# Substitutions in a minibinder against an HI0074 family protein

The target is a nucleotidyltransferase substrate binding protein of the HI0074 family, from Pseudomonadota.

Target sequence: MSKINLKLEKFHKTFMTLEDIYLKPTTEDRAYIDATIQRFEFTFELAWKFLKEYFSQKGTVLHYPKEVIKEAFVAAIINDESLWIYMLTDRNMTSHTYDKKLADEIYNRIRNYVPELKKLLNIIDLKI

Starting minibinder: SNKEVEELFEFVIEVFEDDADYGLDQMTSLLQKAYDHPEQYEVTEKMIDLALEAAEKYGKNPKNAEKAKKLIEVAEKRRAQLAQ

Predicted starting complex, target first:
Amino acid sequence: MSKINLKLEKFHKTFMTLEDIYLKPTTEDRAYIDATIQRFEFTFELAWKFLKEYFSQKGTVLHYPKEVIKEAFVAAIINDESLWIYMLTDRNMTSHTYDKKLADEIYNRIRNYVPELKKLLNIIDLKI
Amino acid sequence: SNKEVEELFEFVIEVFEDDADYGLDQMTSLLQKAYDHPEQYEVTEKMIDLALEAAEKYGKNPKNAEKAKKLIEVAEKRRAQLAQ
Repeated sequence: MSKINLKLEKFHKTFMTLEDIYLKPTTEDRAYIDATIQRFEFTFELAWKFLKEYFSQKGTVLHYPKEVIKEAFVAAIINDESLWIYMLTDRNMTSHTYDKKLADEIYNRIRNYVPELKKLLNIIDLKI
Repeated sequence: SNKEVEELFEFVIEVFEDDADYGLDQMTSLLQKAYDHPEQYEVTEKMIDLALEAAEKYGKNPKNAEKAKKLIEVAEKRRAQLAQ
């Protein structure tokens, strides 16, 4: 199985776990909020690493998520570079000790991120 | 809940087995948060055991050795904290 197909499979699988959870009602369930944020973080990580591999196979070697996002926008694989930069910022914030207010803000923004991640997954599935 | 966090550990091991470098980092991050904020994050002996098993399994590859070492360090710190 090709390296890029393995990365796509992992991205798709992880996205499905995020899609299953992100709209569930929560009324003070911190474990549920934390799980949703972690599934977002994993989904974003797999998405940009898939794109990195995609560009590498086309001869463009990129090392950092922001470079990969910019290249994906230039290639019209994604259409909203700013939203992807917001995702990257929030992913970086979840990598450190965080406060409850920040976590709640990230959790609320995930509603905007899931449709954008799905659009990428759908585009990739059509081309591969 | 402990079940939600345990599921995250098992999930990280499954999904990132081909990217163990990242998976080891994520387990380390979760245990570090629990070490720093024990009042917010409950960690079980099972979670520590899973982390140490992953570190041993994936640390055999030199590519992952530094991150496996870090995960062991944090897991042992958390275990010592629980013993108090």

Every structure and binding outcome here is a computational prediction, and none comes from an assay.

## Design 1: F11H

Binder Phe11 sits in helix 1, with no contacts to assign because the starting design cannot be placed reliably on the target. It would seem that F11H leaves predicted affinity higher. His11 lies against target Thr14 and hydrogen-bonds to it. Histidine keeps a flat ring while adding polar nitrogens, which probably suits a threonine neighbour. This becomes the current lead.

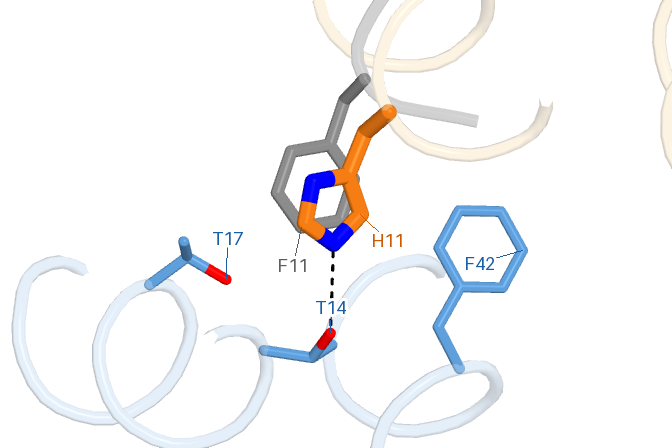
F11H near target Thr14, Thr17 and Phe42, with the old side chain in gray, the new one in orange and target residues in blue. Each close-up shows one of several predicted models, with close polar atoms joined by dashes; a bond that most other predictions lack is treated as absent in the text.

## Design 2: Q26L

Gln26, in binder helix 2, hydrogen-bonds to target Glu41 and rests on target Phe42. A note on Q26L: it greatly weakens predicted affinity. The binder no longer has a dependable placement. Leucine could cover an aromatic ring but cannot donate a hydrogen bond to a carboxylate, so this spot may need a polar tip.

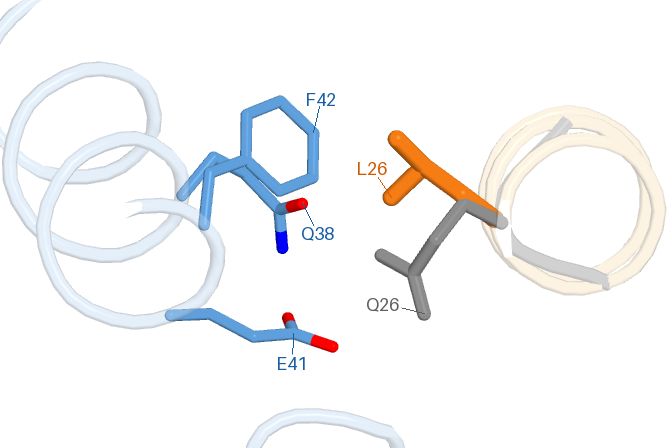
Q26L laid onto the earlier design's pose, with target Gln38, Glu41 and Phe42.

## Design 3: Y22R

Tyr22, also in binder helix 2, hydrogen-bonds to target Glu41 and leans on target Glu45. Owing to Y22R, the modelled complex weakens, and its arrangement becomes uncertain. Arginine looks like a natural partner for glutamates, but a flexible charged chain apparently cannot stand in for the rigid ring.

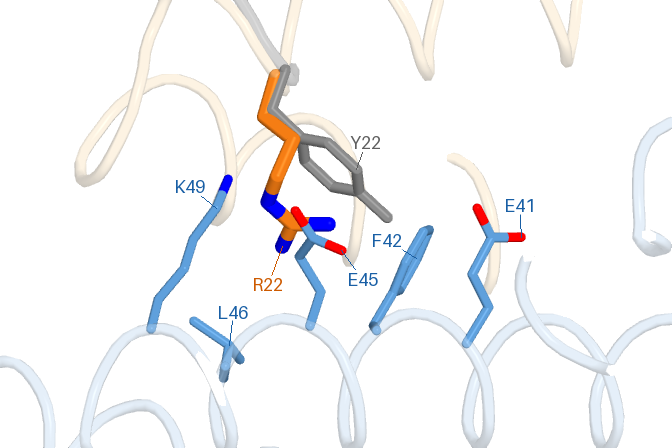
Y22R laid onto the earlier design's pose, with target Glu41, Phe42, Glu45, Leu46 and Lys49.

## Design 4: Y22F

This substitution removes only the hydroxyl from binder Tyr22, the group bonding to target Glu41. The thing to know about Y22F is that it weakens the predicted interaction. Phe22 touches target Glu41, Phe42 and Glu45, but the hydrogen bond is gone. Binder Val15 also leaves target Leu46, and binder Lys33 loses a hydrogen bond to target Thr97. The ring alone seems insufficient.

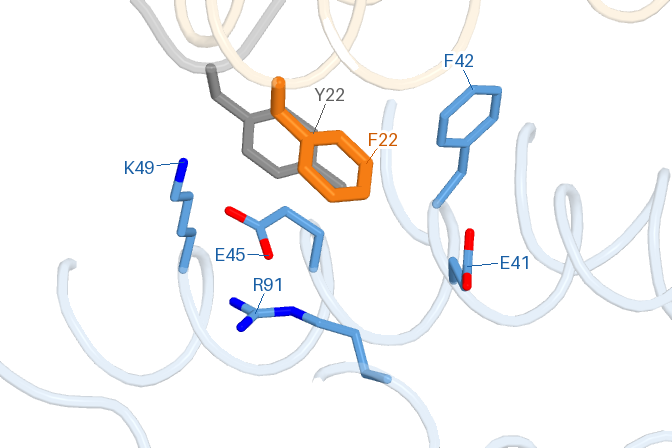
Y22F with target Glu41, Phe42, Glu45, Lys49 and Arg91.

## Design 5: Y22W

A larger aromatic replaces binder Tyr22 beside target Glu41 and Glu45. According to the structural model, Y22W sharply decreases binding, leaving no trustworthy pose. Tryptophan can donate a hydrogen bond, but from a different place on a wider ring, so shape is a likely problem.

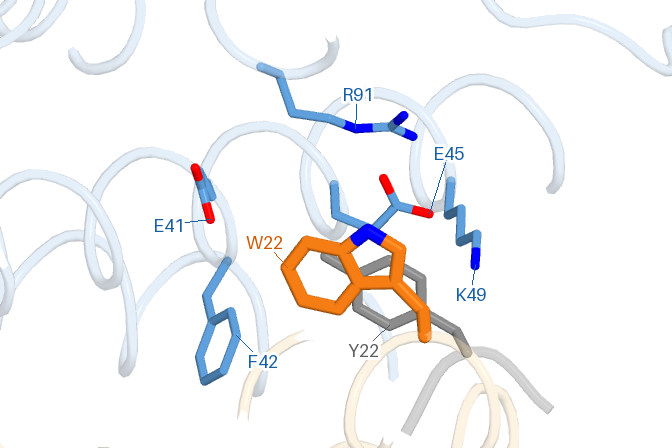
Y22W with target Glu41, Phe42, Glu45, Lys49 and Arg91.

## Design 6: F16N

Phe16, in binder helix 1, nestles against target Phe42, Glu45 and Leu46. For predicted complex formation, F16N means a large loss. The model cannot settle on where the binder sits. A small polar amide presumably covers the greasy Phe42 and Leu46 side chains poorly.

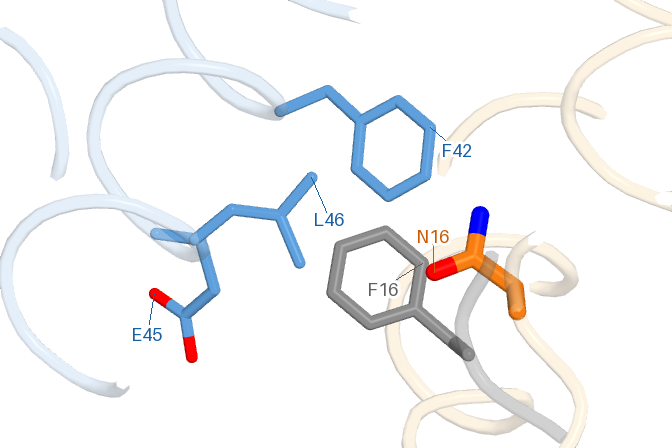
F16N with target Phe42, Glu45 and Leu46.

## Design 7: F16K

Lysine now replaces binder Phe16 on the same target patch of Phe42, Glu45 and Leu46. It would seem that F16K leaves predicted affinity far lower, again without a reliable placement. Any attraction to Glu45 probably fails to repay losing the ring and bringing a charge onto nonpolar surface.

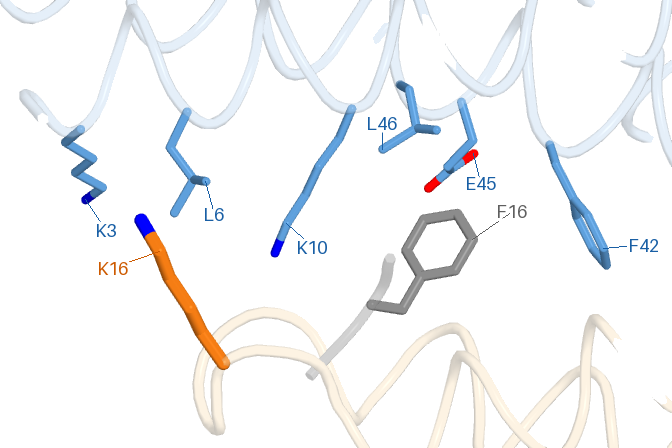
F16K laid onto the earlier design's pose, with target Lys3, Leu6, Lys10, Phe42, Glu45 and Leu46.

## Design 8: E14V

Glu14, in binder helix 1, forms a salt bridge with target Lys13. Note that E14V weakens predicted affinity, and the docking becomes doubtful. Valine cannot pair with lysine, and its branching near the backbone is less favorable in a helix. Either could contribute.

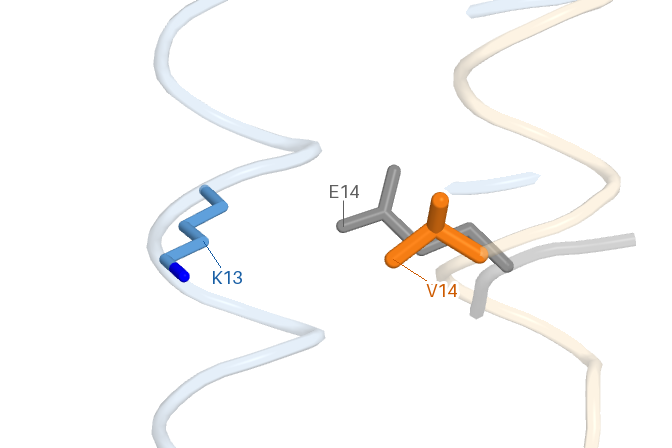
E14V with target Lys13.

## Design 9: V5Q

Val5, early in binder helix 1, has no consistent contact with the target. Owing to V5Q, the modelled complex strengthens. Gln5 just brushes target Ala31, Asp34 and Ala35, which is too little contact to explain much. Its longer reach and greater liking for helices may help. The current lead now carries F11H and V5Q.

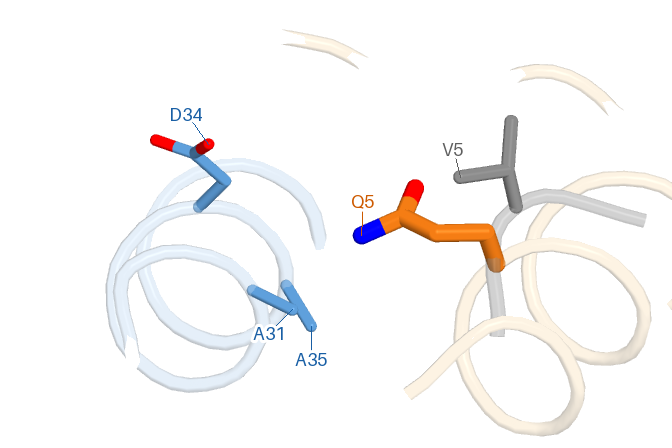
V5Q with target Ala31, Asp34 and Ala35.

## Design 10: Y22D

In the current lead, binder Tyr22 rests against target Glu45. The thing to know about Y22D is that it severely weakens the predicted interaction. No convincing pose remains. Aspartate gives up the ring and brings negative charge toward target Glu41 and Glu45, so repulsion may compound the lost surface.

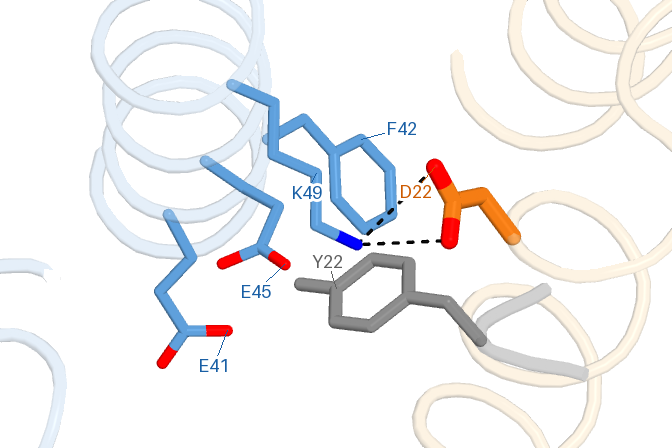
Y22D with target Glu41, Phe42, Glu45 and Lys49.

## Design 11: A20D

Ala20, at the start of binder helix 2, makes no lasting target contact. According to the structural model, A20D decreases binding. Asp20 forms a salt bridge with target Lys49, but binder Asp19 loses its own bridge to that lysine. Binder Val15 gains a backbone hydrogen bond to target Lys10, while binder Phe16 comes off target Phe42. The new acid seems merely to take over an existing pairing, at the cost of aromatic packing.

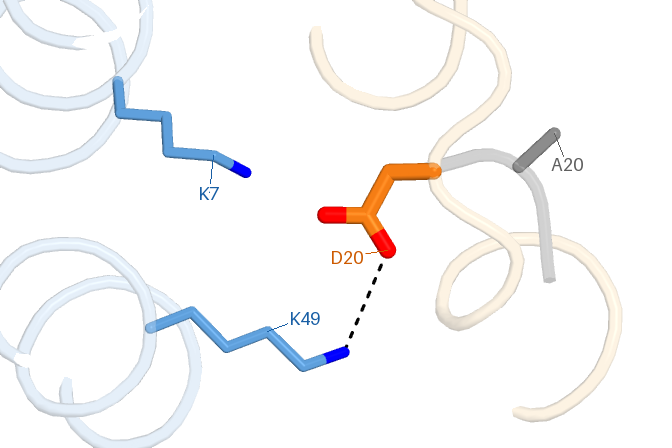
A20D, with the old binder laid onto the new pose, near target Lys7 and Lys49.

## Design 12: L8N

Leu8, in binder helix 1, lies against target Gln38 and Phe42. For predicted complex formation, L8N brings a large gain. Asn8 hydrogen-bonds to target Gln38, Arg39 and the backbone of Ala35, while touching Arg39 and Phe42. An amide both donates and accepts hydrogen bonds, so it likely satisfies polar groups that leucine could only cover.

Elsewhere, binder Gln5 settles onto target Ala31 and Ala35, and binder Tyr22 bonds to the backbone of target Glu41. Binder Val15 and Leu30 leave target Leu46 and Gln38 respectively, and binder Gln26 loses its bond to Glu41. L8N joins F11H and V5Q in the current lead.

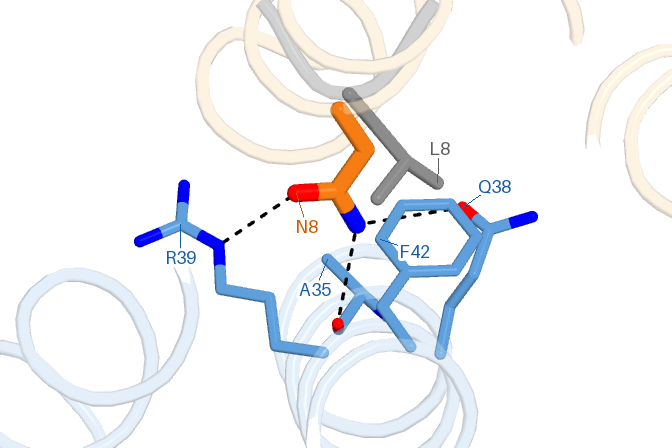
L8N with target Ala35, Gln38, Arg39 and Phe42.

## Design 13: F16Y

This adds a hydroxyl to binder Phe16, which covers target Phe42 and Leu46. It would seem that F16Y leaves predicted affinity much lower. Tyr16 keeps those contacts and hydrogen-bonds to the Phe42 backbone. Binder Tyr41 gains a bond to the backbone of target Tyr98, binder Lys33 switches from the backbone to the side chain of target Thr97, and binder Gln5 leaves target Ala31.

These contacts do not readily explain so large a drop. Taken with asparagine and lysine, the result suggests that position 16 tolerates polar groups poorly.

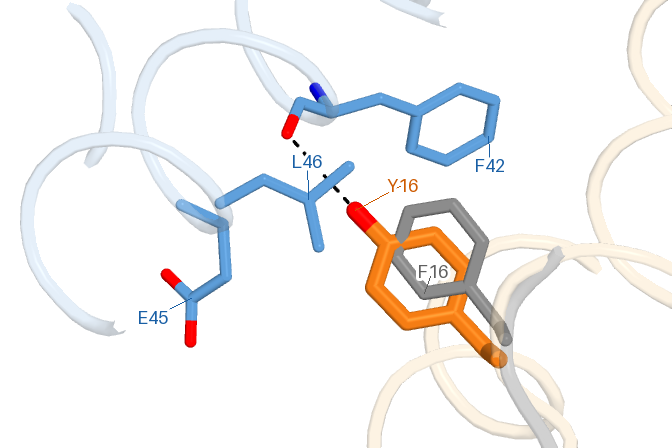
F16Y with target Phe42, Glu45 and Leu46.

## Design 14: Y41L

Tyr41, in a binder loop, touches target Asp34 and Tyr98. A note on Y41L: it leaves predicted affinity about as is. Leu41 reaches the same residues, though binder Lys33 loses its bond to the backbone of target Thr97. An aromatic ring seems unnecessary here. The current lead keeps tyrosine.

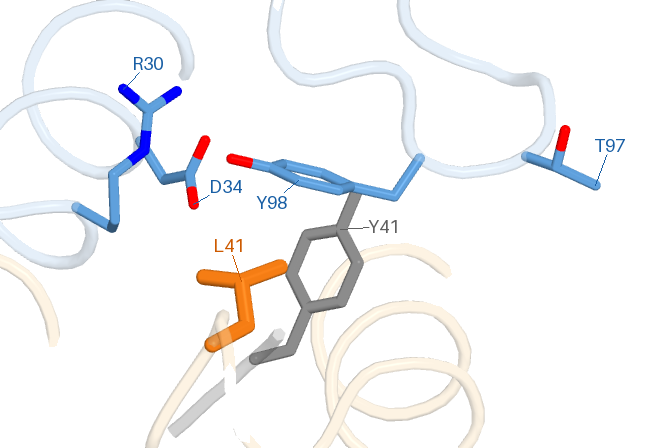
Y41L with target Arg30, Asp34, Thr97 and Tyr98.

## Design 15: D19E

Asp19, in the loop between binder helices 1 and 2, pairs with target Lys49. With D19E, the modelled complex holds about as well as before. Glu19 instead forms a salt bridge with target Lys7 and touches target Leu46. Exchanging one lysine for another looks like an even trade, and the substitution is not kept.

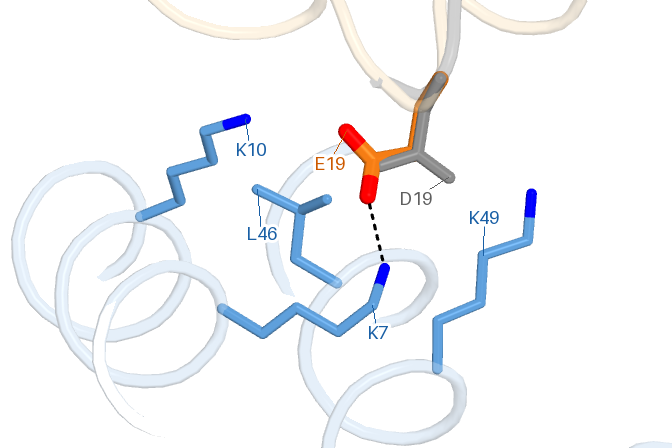
D19E with target Lys7, Lys10, Leu46 and Lys49.

## Design 16: Y22S

Binder Tyr22 now bonds to the backbone of target Glu41 and lies across target Phe42 and Glu45. The thing to know about Y22S is that it greatly weakens the predicted interaction. Ser22 only hydrogen-bonds to target Lys49. Binder Val15, Phe16 and Leu30 pick up contacts with target Leu46, Glu45 and Gln38 respectively, while binder Lys33 loses the backbone of target Thr97. Given the other replacements, this site appears to need tyrosine's ring and hydroxyl together.

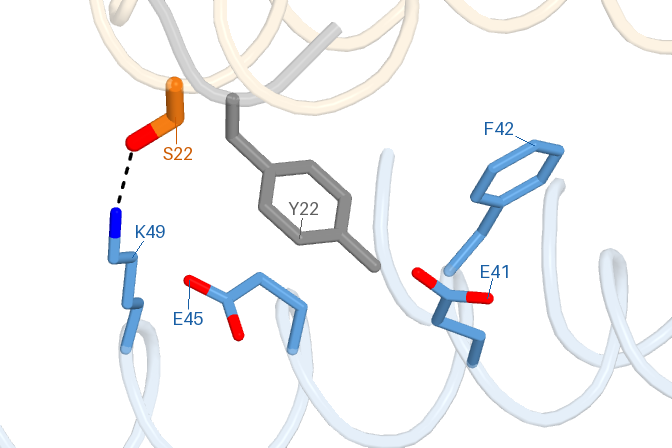
Y22S with target Glu41, Phe42, Glu45 and Lys49.

## Design 17: Y41Q

A polar amide replaces binder Tyr41 against target Asp34 and Tyr98. According to the structural model, Y41Q leaves binding essentially unaffected. Gln41 only grazes Asp34. Binder Lys33 shifts to the side chain of target Thr97, and binder Tyr22 loses its bond to the backbone of target Glu41. Since leucine is tolerated too, position 41 probably contributes little. The current lead stands.

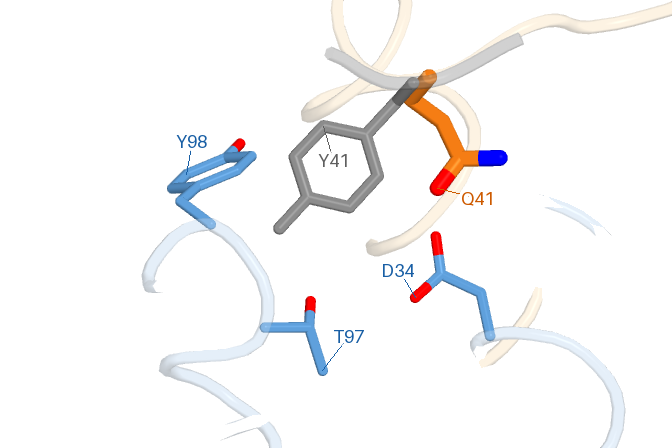
Y41Q with target Asp34, Thr97 and Tyr98.

## Design 18: E4Y

Glu4, near the start of binder helix 1, rests on target Tyr32. For predicted complex formation, E4Y makes little difference. Tyr4 touches target Ile21 as well as Tyr32. Binder Val15 and Phe16 gain contacts with target Leu46 and Glu45, and binder Glu17 pairs with target Lys10. However, binder Tyr22 loses its hold on target Glu41 and Phe42. Gains and losses may cancel, and Glu4 stays.

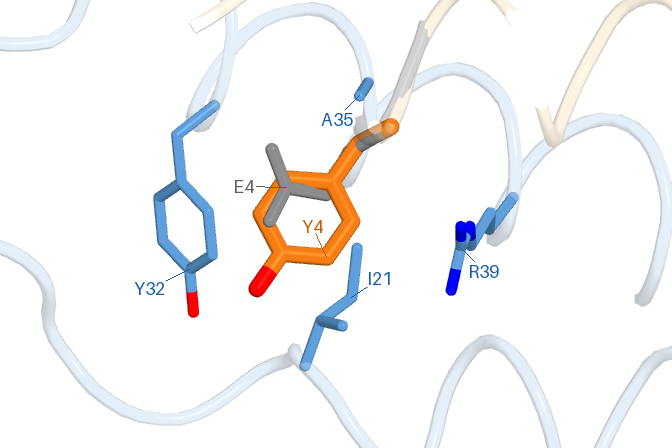
E4Y with target Ile21, Tyr32, Ala35 and Arg39.

## Design 19: S29D

Ser29, in binder helix 2, only skims target Ser95. It would seem that S29D leaves predicted affinity roughly where it was. Asp29 makes the same faint contact, so the added charge apparently finds no partner. It is not carried forward.

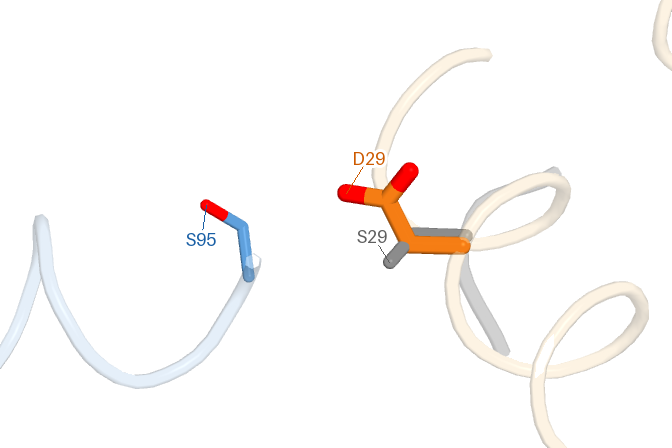
S29D with target Ser95.

## What this target wants from a binder

The best design overall is design 12, carrying V5Q, L8N and F11H. Its predicted binding is far better than the starting design's, and its interface is modelled with confidence.

Final sequence: SNKEQEENFEHVIEVFEDDADYGLDQMTSLLQKAYDHPEQYEVTEKMIDLALEAAEKYGKNPKNAEKAKKLIEVAEKRRAQLAQ

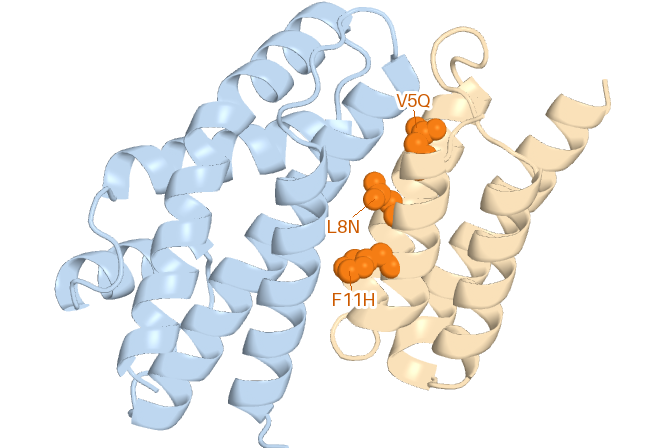
The whole final complex, with the target in pale blue, the binder in pale orange and side chains that differ from the start as orange spheres.

The predictions favor a core built around target Phe42, which binder Asn8, Val12, Phe16, Tyr22 and Gln26 all touch. Position 16 does best as phenylalanine, covering target Phe42 and Leu46. Position 22 does best as tyrosine, with its ring against target Phe42 and Glu45 and its hydroxyl toward Glu41. Glutamine is preferred to leucine at 26, though that comparison predates L8N.

Along helix 1, the predictions favor polar side chains: asparagine at 8 for target Ala35, Gln38 and Arg39, histidine at 11 for target Thr14, and glutamine at 5 beside target Ala31 and Ala35.

Binder acids meet the target's basic residues, with Glu7 pairing with Arg39, Glu14 with Lys13, Asp18 with Lys10 and Asp19 with Lys49. Of these, only positions 14 and 19 are tested, and both results are consistent with keeping an acid. Binder Lys33, Asp36 and His37 contact target Tyr98, with Lys33 also bonding to the backbone of Thr94 and Thr97, but their importance is untested. Positions 4, 29 and 41 tolerate the substitutions tried.

The predictions argue against polar groups at 16, any of the tested replacements for Tyr22, nonpolar swaps at 14 and 26, and an extra acid at 20. They also caution against judging a substitution by one new bond, since F16Y and A20D each add one and still lower predicted binding.